# Fitting a nanobody to a putative quinol monooxygenase

A surface rich in alanine and proline gives a binder little to grip, because the side chains are small and much of the available hydrogen bonding belongs to the backbone. That was the problem at this site on a putative quinol monooxygenase from Actinomycetes, where such a loop ran beside helices and strands bearing larger groups. All binding outcomes here were predicted from computed structures of the complex, and nothing was measured.

Target sequence: MRIVHGGITVDPAHVAEVEAQGAAFQKLCLEETGCVEYQLSWKLGEAENLRLLEVWTTAADHEAHKEQAHTQAWTTFISGAAAAPPKFAQYDDVE

Starting nanobody: EVQLVESGGGTVQPGGSLRLSCEVSGTDTSLAILGWDRQAPGKQRELVATIGPGGYPKYADSVKGRFAISRDKDKNTVYLEMNNLKPEDTAVYYCDVIRFSWARGTNYRSWGQGTQVTVSS

This is the structural model for those sequences.
């Protein structure tokens, strides 16, 4: 399995839009081949800190996810809403 | 090739003000985070402030209320207004441009050569 977790600090003016677009994006990700978990959440006490947990059956499934049209649209949108550099960690071959 | 040119450093007395500028060229900054780091002698480089593509700033606790970051998207320029300067603000200040690669899951950072800020009586 591949696990990805991390977060993005977002511009407070975009929180409502991030929430709406993120919810739609999350549903699409969960329909992809090999998606075990895809969860966007707000961090308690940091209302603009968007957290992400992804779990993929294989590395190849995660790489295919990066090429989806809905993924490319989301990453463009969320990059424009970011206020600080994103921070993510990736773990491969998790049993 | 990415180039970052800092200017506006100098020597001021405690309580004084300076305005740093950084012109970024050779890359599209429309989705980039711009920022300022600093490095005091014998210390690690530390993040001072960042500003997102939408213009929303973030600050280190040590400079909140005294420093203001801004950006001009048309000129690809980032500014740092520094007020009520203290001796502990003495450092080389670096402008940086930070882009996140969603394909690799990592940040790409570029820094300029830096501009010296000295606060002494």
């Amino acid at each position: 399995m591949r696990i990805v977790h991390g977060g993005i600090t977002v511009d407070p003016a975009h929180v409502a839009e991030v929430e709406a677009q993120g919810a739609a994006f999350q549903k699409l990700c969960l329909e992809e081949t090999g998606c075990v978990e895809y969860q966007l959440s707000w961090k308690l006490g940091e209302a603009e800190n968007l957290r992400l947990l992804e779990v993929w059956t294989t590395a190849a499934d995660h790489e295919a996810h990066k090429e989806q049209a809905h993924t490319q649209a989301w990453t463009t949108f969320i990059s424009g809403a970011a206020a600080a550099p994103p921070k993510f960690a990736q773990y491969d071959d998790v049993e | 090739e990415v180039q970052l040119v800092e200017s506006g450093g100098g020597t001021v007395q405690p309580g004084g003000s300076l305005r740093l500028s950084c012109e970024v060229s050779g890359t599209d900054t429309s989705l980039a985070i711009l920022g300022w780091d600093r490095q005091a002698p014998g210390k690690q480089r530390e993040l001072v402030a960042t500003i997102g593509p939408g213009g929303y700033p973030k600050y280190a606790d040590s400079v909140k209320g005294r420093f203001a970051i801004s950006r001009d998207k048309d000129k690809n320029t980032v500014y740092l207004e520094m007020n009520n300067l203290k001796p502990e603000d003495t450092a080389v200040y670096y402008c940086d441009v930070i882009r996140f690669s969603w394909a690799r899951g990592t940040n790409y950072r570029s820094w300029g050569q830096g501009t010296q800020v000295t606060v002494s009586s």

Residues are numbered sequentially along each chain, not by an antibody scheme. Each step modified the baseline, meaning the best design up to that point.

## The CDR loops along the alanine-rich stretch

The first step combined Tyr56Phe and Phe100Gly in the binder. Tyr56, in CDR2, had rested on target Asp11, Pro12 and Ala83, and Phe100, in CDR3, on target Pro86 and Phe88. Put simply, the pair was predicted to make the binder stick far less tightly. Phe56 kept the tyrosine's contacts, but Gly100 only grazed target Ser79, and the binder's Trp102 traded its hydrogen bond to that serine for one to target Tyr38. Losing the ring at 100 probably unsettled CDR3, although the replacements were not separated here.

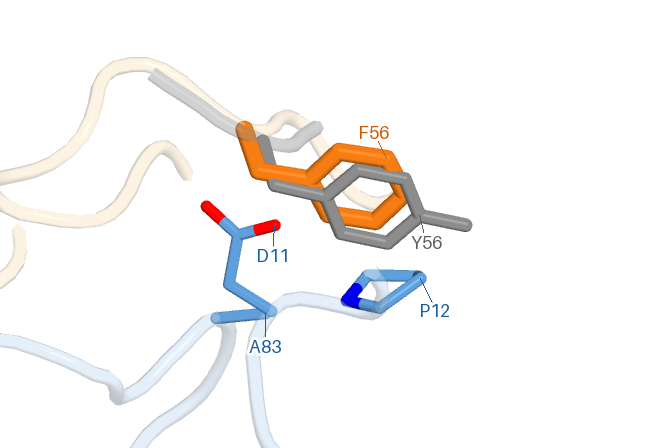
Tyr56Phe beside target Asp11, Pro12 and Ala83, with the old side chain gray, the new one orange and target residues blue. Dashes in these pictures mark polar contacts in a single prediction; the text counts only contacts that most of the models share.

Gly54Ser changed a CDR2 residue that had hardly reached target Asp11 and Gly80. When introduced, it improved predicted binding, and the variant became the baseline. Ser54 lay against Asp11 and hydrogen-bonded to it, suggesting that a small hydroxyl side chain suited the space beside this acid.

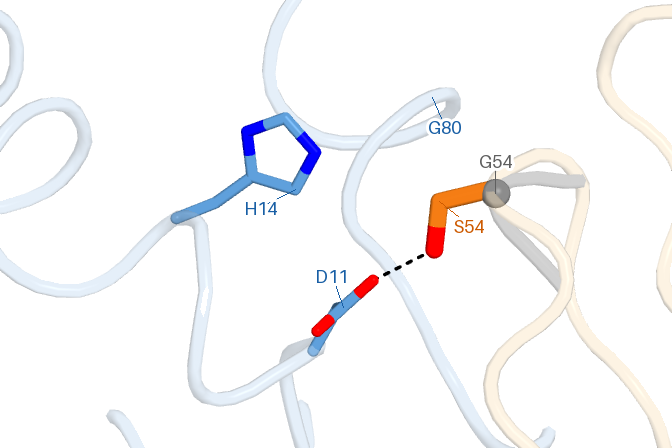
Gly54Ser with target Asp11, His14 and Gly80.

Ile33Gly removed a CDR1 side chain that had covered the target loop from Ala82 to Pro85. Against the baseline, its modelled binding was judged worse. Gly33 barely reached Pro85, and the binder's Thr50 and Lys58 lost their hold on Ala83. Such a low-relief loop seemed to need the binder to supply the nonpolar bulk.

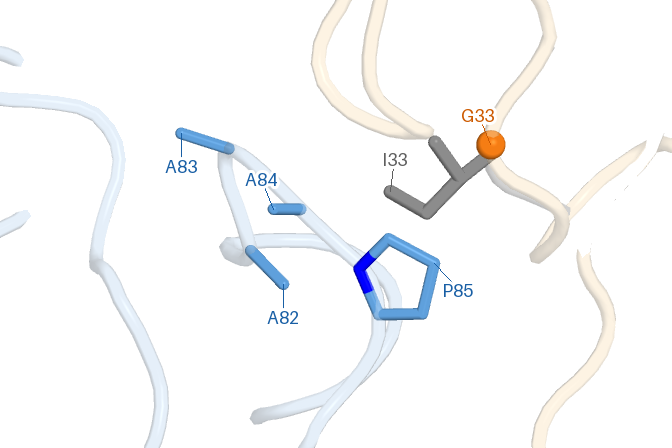
Ile33Gly with target Ala82, Ala83, Ala84 and Pro85.

Ser54Gly and Asn107Tyr came next, at residues that had hydrogen-bonded to target Asp11 and the backbone of target Pro86, respectively. With both, predicted affinity fell sharply. The complex could not be modelled reliably, so no contacts explained the fall. Reverting the serine presumably cost something, but the tyrosine's share was unknown.

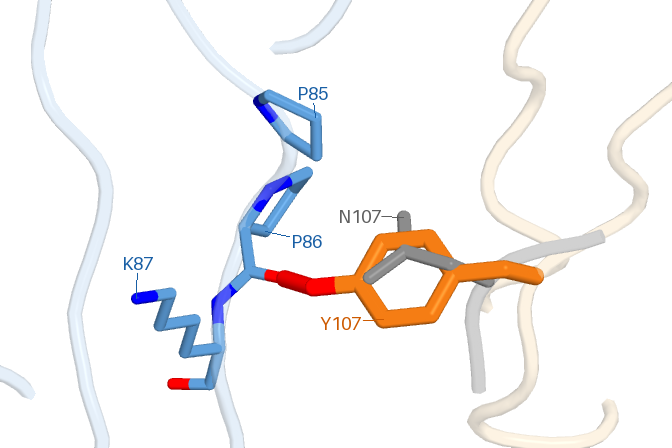
Asn107Tyr near target Pro85, Pro86 and Lys87.

Phe100Gln, on its own, replaced the ring lying on target Pro86 and Phe88. The variant was predicted to engage the target less strongly than the baseline did. Gln100 kept Pro86 and hydrogen-bonded to the Ser79 backbone, but lost Phe88, while the binder's Trp102 again switched from Ser79 to Tyr38. A new polar bond apparently could not make up for the aromatic packing.

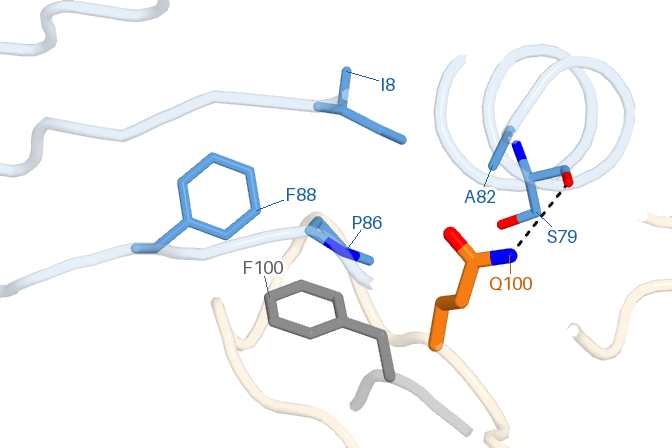
Phe100Gln among target Ile8, Ser79, Ala82, Pro86 and Phe88.

Ser54Arg put a long, charged side chain in place of the serine bonded to target Asp11. In short, it loosened the binder's predicted grip. Arg54 formed a salt bridge with target Glu17 and hydrogen bonds to His14 and the Gly80 backbone, but left Asp11. Those bonds may not have repaid the cost of desolvating and ordering so flexible a residue.

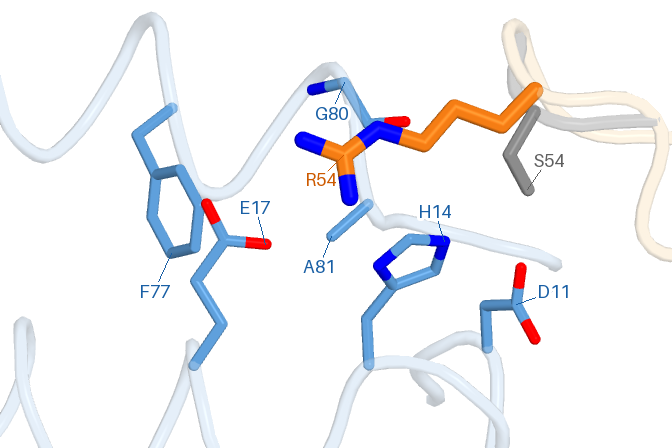
Ser54Arg with target Asp11, His14, Glu17 and Gly80.

Pro53Leu and Phe100Leu altered the binder's contact with target Gly80 and its contact with Pro86 and Phe88. Introduced together, they impaired computed binding. Leu53 made only glancing contact, Leu100 lay on Ser79 and Pro86 without reaching Phe88, and the binder's Trp102 and Asn107 lost their hydrogen bonds. Either leucine could have been responsible.

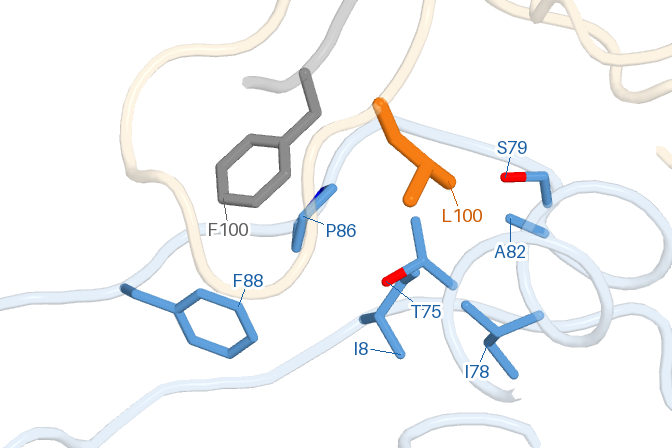
Phe100Leu with target Ser79, Ala82, Pro86 and Phe88.

## Around target Phe88 and the neighboring loop

Gly105Val added a side chain where CDR3 had only brushed target Phe88. Its predicted binding was judged better than the baseline's, and it was carried forward alongside Ser54. Val105 packed against Phe88, probably covering nonpolar surface that glycine had left exposed.

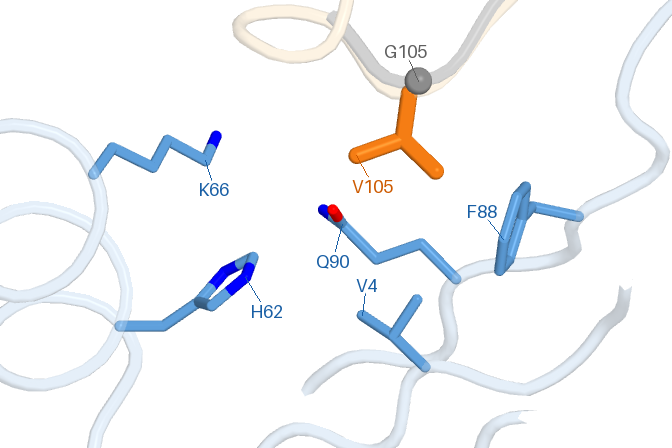
Gly105Val with target Val4, His62, Lys66, Phe88 and Gln90.

Phe100Met came with Trp102Phe. Phe100 had covered target Pro86 and Phe88, while Trp102 had nestled among target Ile8, Thr75, Ile78 and Phe88 and hydrogen-bonded to Ser79. With this pair, modelled affinity fell. Met100 lost Phe88, and Phe102, smaller and lacking the indole NH, lost Ile8 and the Ser79 bond. Both changes plausibly contributed.

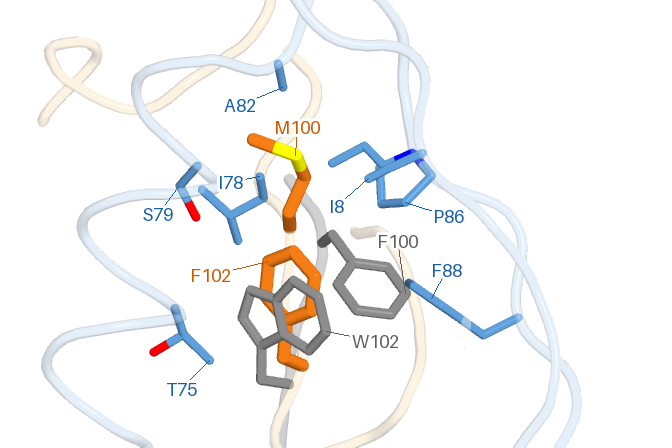
Trp102Phe and Phe100Met with target Ile8, Thr75, Ile78, Ser79, Pro86 and Phe88.

Ile33Met exchanged the binder's branched side chain over target Ala82 to Pro85 for a linear one. The variant was expected to engage the target about as strongly as the baseline, which stayed unchanged. Met33 covered the same residues, so nonpolar bulk seemed to matter more here than exact shape.

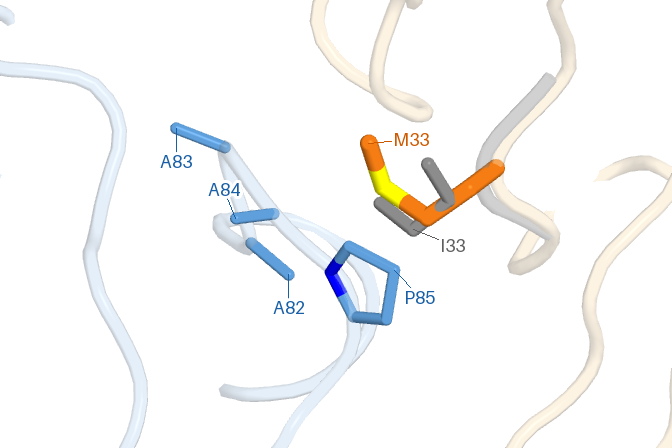
Ile33Met with target Ala82, Ala83, Ala84 and Pro85.

Gly52Ser enlarged a CDR2 residue that had just skimmed target Ala82 and Ala83. Put simply, the binder was predicted to stick less tightly. Ser52 touched Ala83 but gained no hydrogen bond to the target, and the binder's Ile33 lost Ala82. There may have been too little room for a side chain.

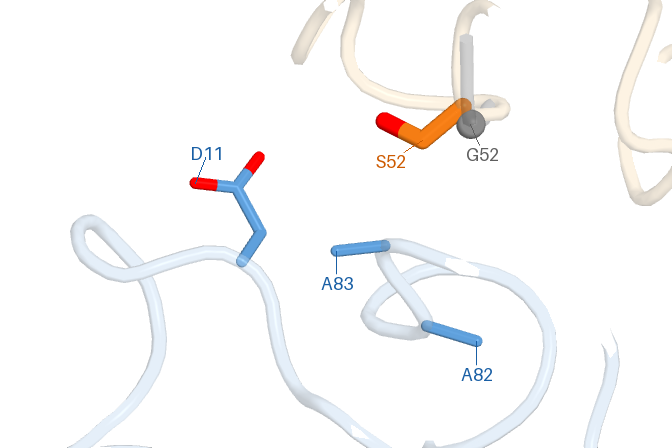
Gly52Ser with target Asp11, Ala82 and Ala83.

Trp102Asn removed the indole seated among target Ile8, Thr75, Ile78 and Phe88 and bonded to Ser79. This replacement impaired predicted binding. Asn102 touched only target Gln72, and the binder's Ala103, Val105 and Asn107 lost their contacts with Lys66, Phe88 and Pro86, respectively. The large ring appeared to anchor much of CDR3.

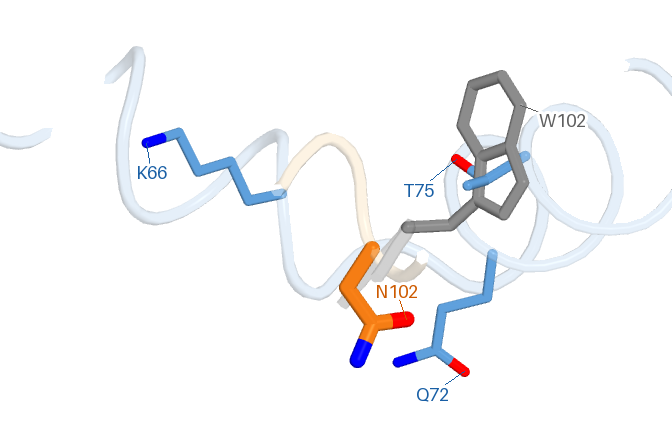
Trp102Asn with target Lys66, Gln72 and Thr75, the old binder laid onto the new pose.

Tyr56Phe was then tried alone, at the binder's ring over target Asp11, Pro12 and Ala83. Its computed binding was judged about equivalent, and the baseline kept tyrosine. Phe56 made the same contacts, so the hydroxyl seemed dispensable, which pointed to Phe100Gly as the main cause of the loss in the first step.

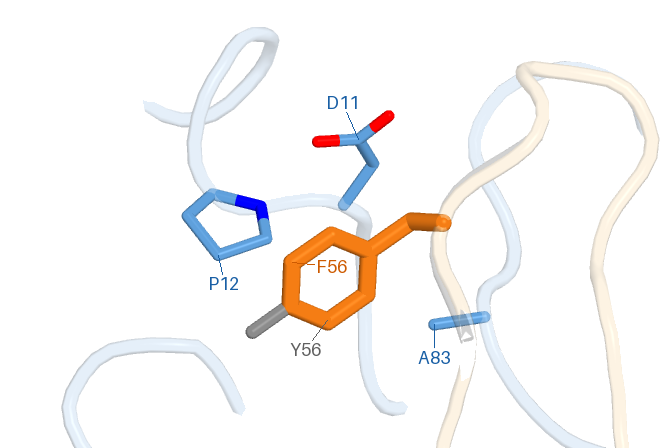
Tyr56Phe with target Asp11, Pro12 and Ala83.

Tyr56Arg and Phe100Gln replaced both that ring and the one on target Pro86 and Phe88. With the two together, predicted affinity dropped steeply. No dependable binding arrangement emerged. Gln100 alone had been less damaging in an earlier baseline, so the arginine probably added to the harm, though no contacts could show how.

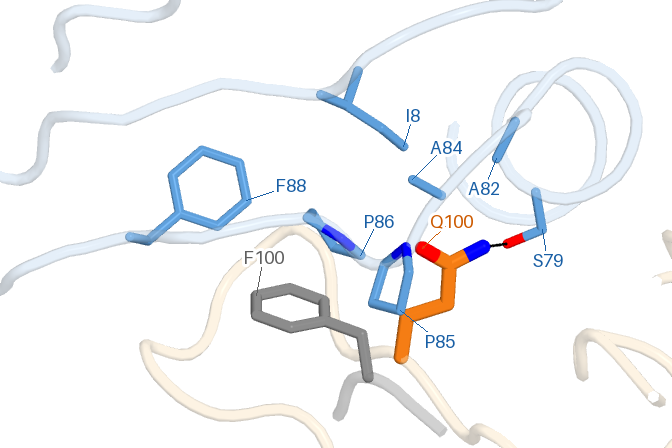
Phe100Gln with target Ser79, Pro85, Pro86 and Phe88.

Thr50Lys was paired with Val105Tyr. In the baseline, Thr50 of CDR2 scarcely touched target Ala83 and Ala84, while Val105 lay on target Phe88. The variant was predicted to engage the target more strongly, and it became the baseline. Lys50 packed along Ala84 and Pro85. Tyr105 kept Phe88, reached target Val4, His62, Lys66 and Gln90, and hydrogen-bonded to His62. Broader coverage was the likely reason, but neither replacement could be credited alone.

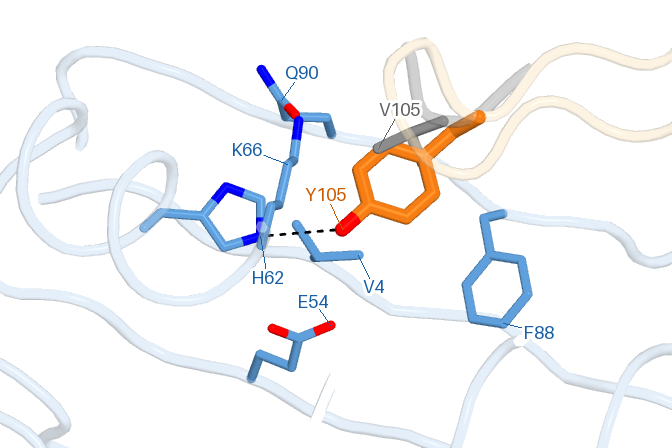
Val105Tyr with target Val4, His62, Lys66, Phe88 and Gln90.

Phe100Leu and Asn107Ile changed the binder's ring on target Pro86 and Phe88 and its amide bonded to the Pro86 backbone. Put plainly, the pair was expected to make the binder hold far less tightly. The modelled complex was too uncertain to read contacts from, although an isoleucine side chain could not have supplied the asparagine's hydrogen bond.

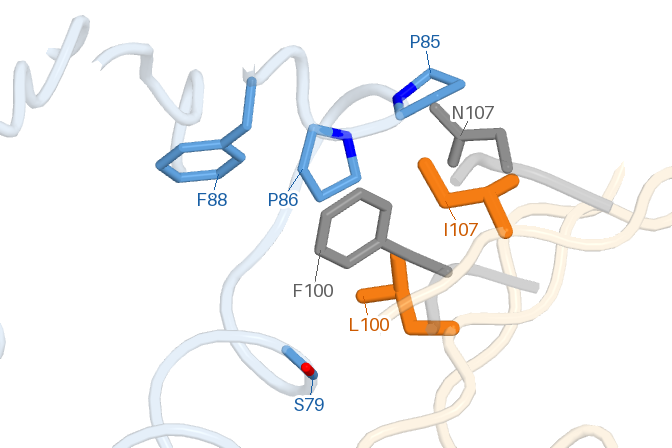
Asn107Ile and Phe100Leu with target Ser79, Pro85, Pro86 and Phe88, the variant laid onto the earlier design's pose.

Lys58Leu and Phe100Trp replaced a CDR2 lysine resting on target Ala83 and the ring on Pro86 and Phe88. When introduced, they impaired modelled binding. Leu58 still touched Ala83. Trp100 hydrogen-bonded to Ser79 and spread over Ala82, Pro85 and Pro86, but lost Phe88. That suggested a poorer fit for the larger ring, although the leucine may also have contributed.

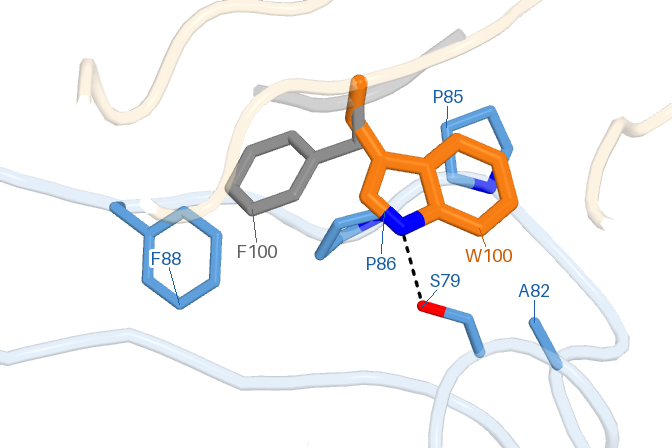
Phe100Trp with target Ser79, Ala82, Pro85, Pro86 and Phe88.

## CDR2 beside target Asp11

Ser54Phe put a ring where the binder's hydroxyl had bonded to target Asp11. Compared with the baseline, its predicted binding was judged worse. Phe54 lay against target His14, Phe77, Gly80 and Ala81 and made a backbone hydrogen bond with Gly80. It lost Asp11, however, and the binder's Ile33 lost Ala82, so the extra bulk may have disturbed the fit nearby.

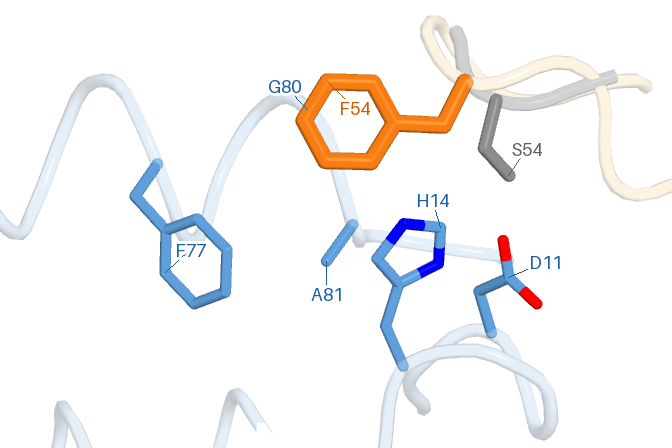
Ser54Phe with target Asp11, His14, Phe77, Gly80 and Ala81.

Ser54Asn offered target Asp11 an amide in place of the same hydroxyl. With it, computed affinity fell. Asn54 kept a hydrogen bond to Asp11 and also touched His14, so the contacts did not explain the loss. Taken with glycine, arginine and phenylalanine, it suggested that this position needed both a hydrogen bond donor and a very small side chain.

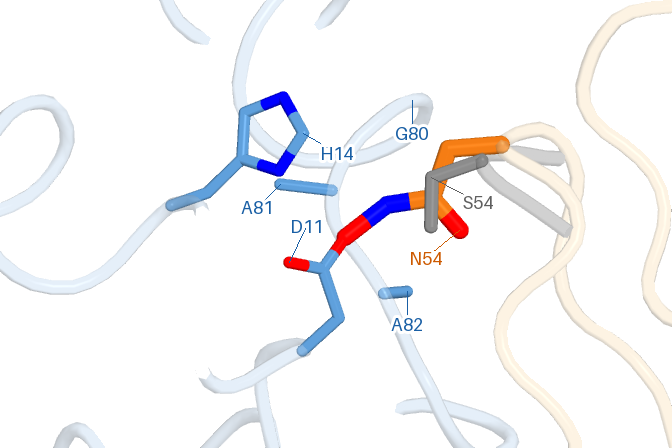
Ser54Asn with target Asp11, His14, Gly80, Ala81 and Ala82.

## The whole interface

The best design carried Thr50Lys, Gly54Ser and Gly105Tyr, the last reached by way of valine. It was predicted to bind far better than the starting nanobody, and its interface was modelled with confidence.

Final nanobody: EVQLVESGGGTVQPGGSLRLSCEVSGTDTSLAILGWDRQAPGKQRELVAKIGPSGYPKYADSVKGRFAISRDKDKNTVYLEMNNLKPEDTAVYYCDVIRFSWARYTNYRSWGQGTQVTVSS

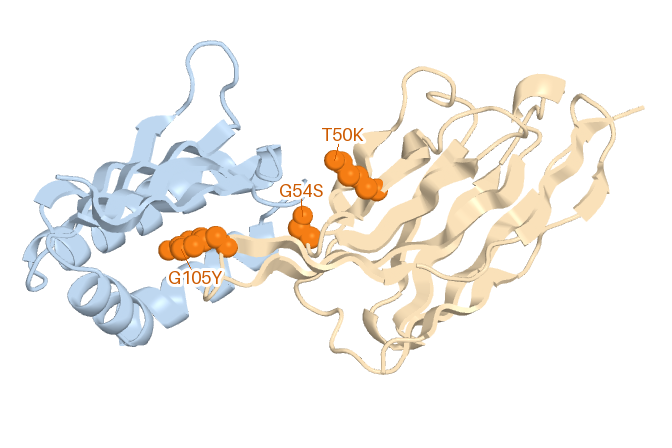
The final complex, with the target pale blue, the binder pale orange and side chains that differ from the start as orange spheres.

The predictions favored a cluster of CDR3 rings around target Phe88. The binder's Phe100 bridged Pro86 and Phe88, Trp102 sat by Ile8, Thr75 and Ile78 while bonding to Ser79, and Tyr105 extended toward His62. Along the target's alanine-rich loop, the models favored nonpolar bulk at binder position 33, glycine at 52 and either tyrosine or phenylalanine at 56, with Lys50 supported only in combination with Tyr105. Beside target Asp11, they favored serine at 54.

The replacements to avoid, on these predictions, were those that stripped the side chain from 33, enlarged 52 or 54, or exchanged Phe100 or Trp102. Asn107, bonded to the target's backbone, also looked worth keeping, though it was only ever replaced as part of a pair. New contacts were not enough in themselves, and the gains came where small residues grew into nearby space while the existing anchors stayed in place.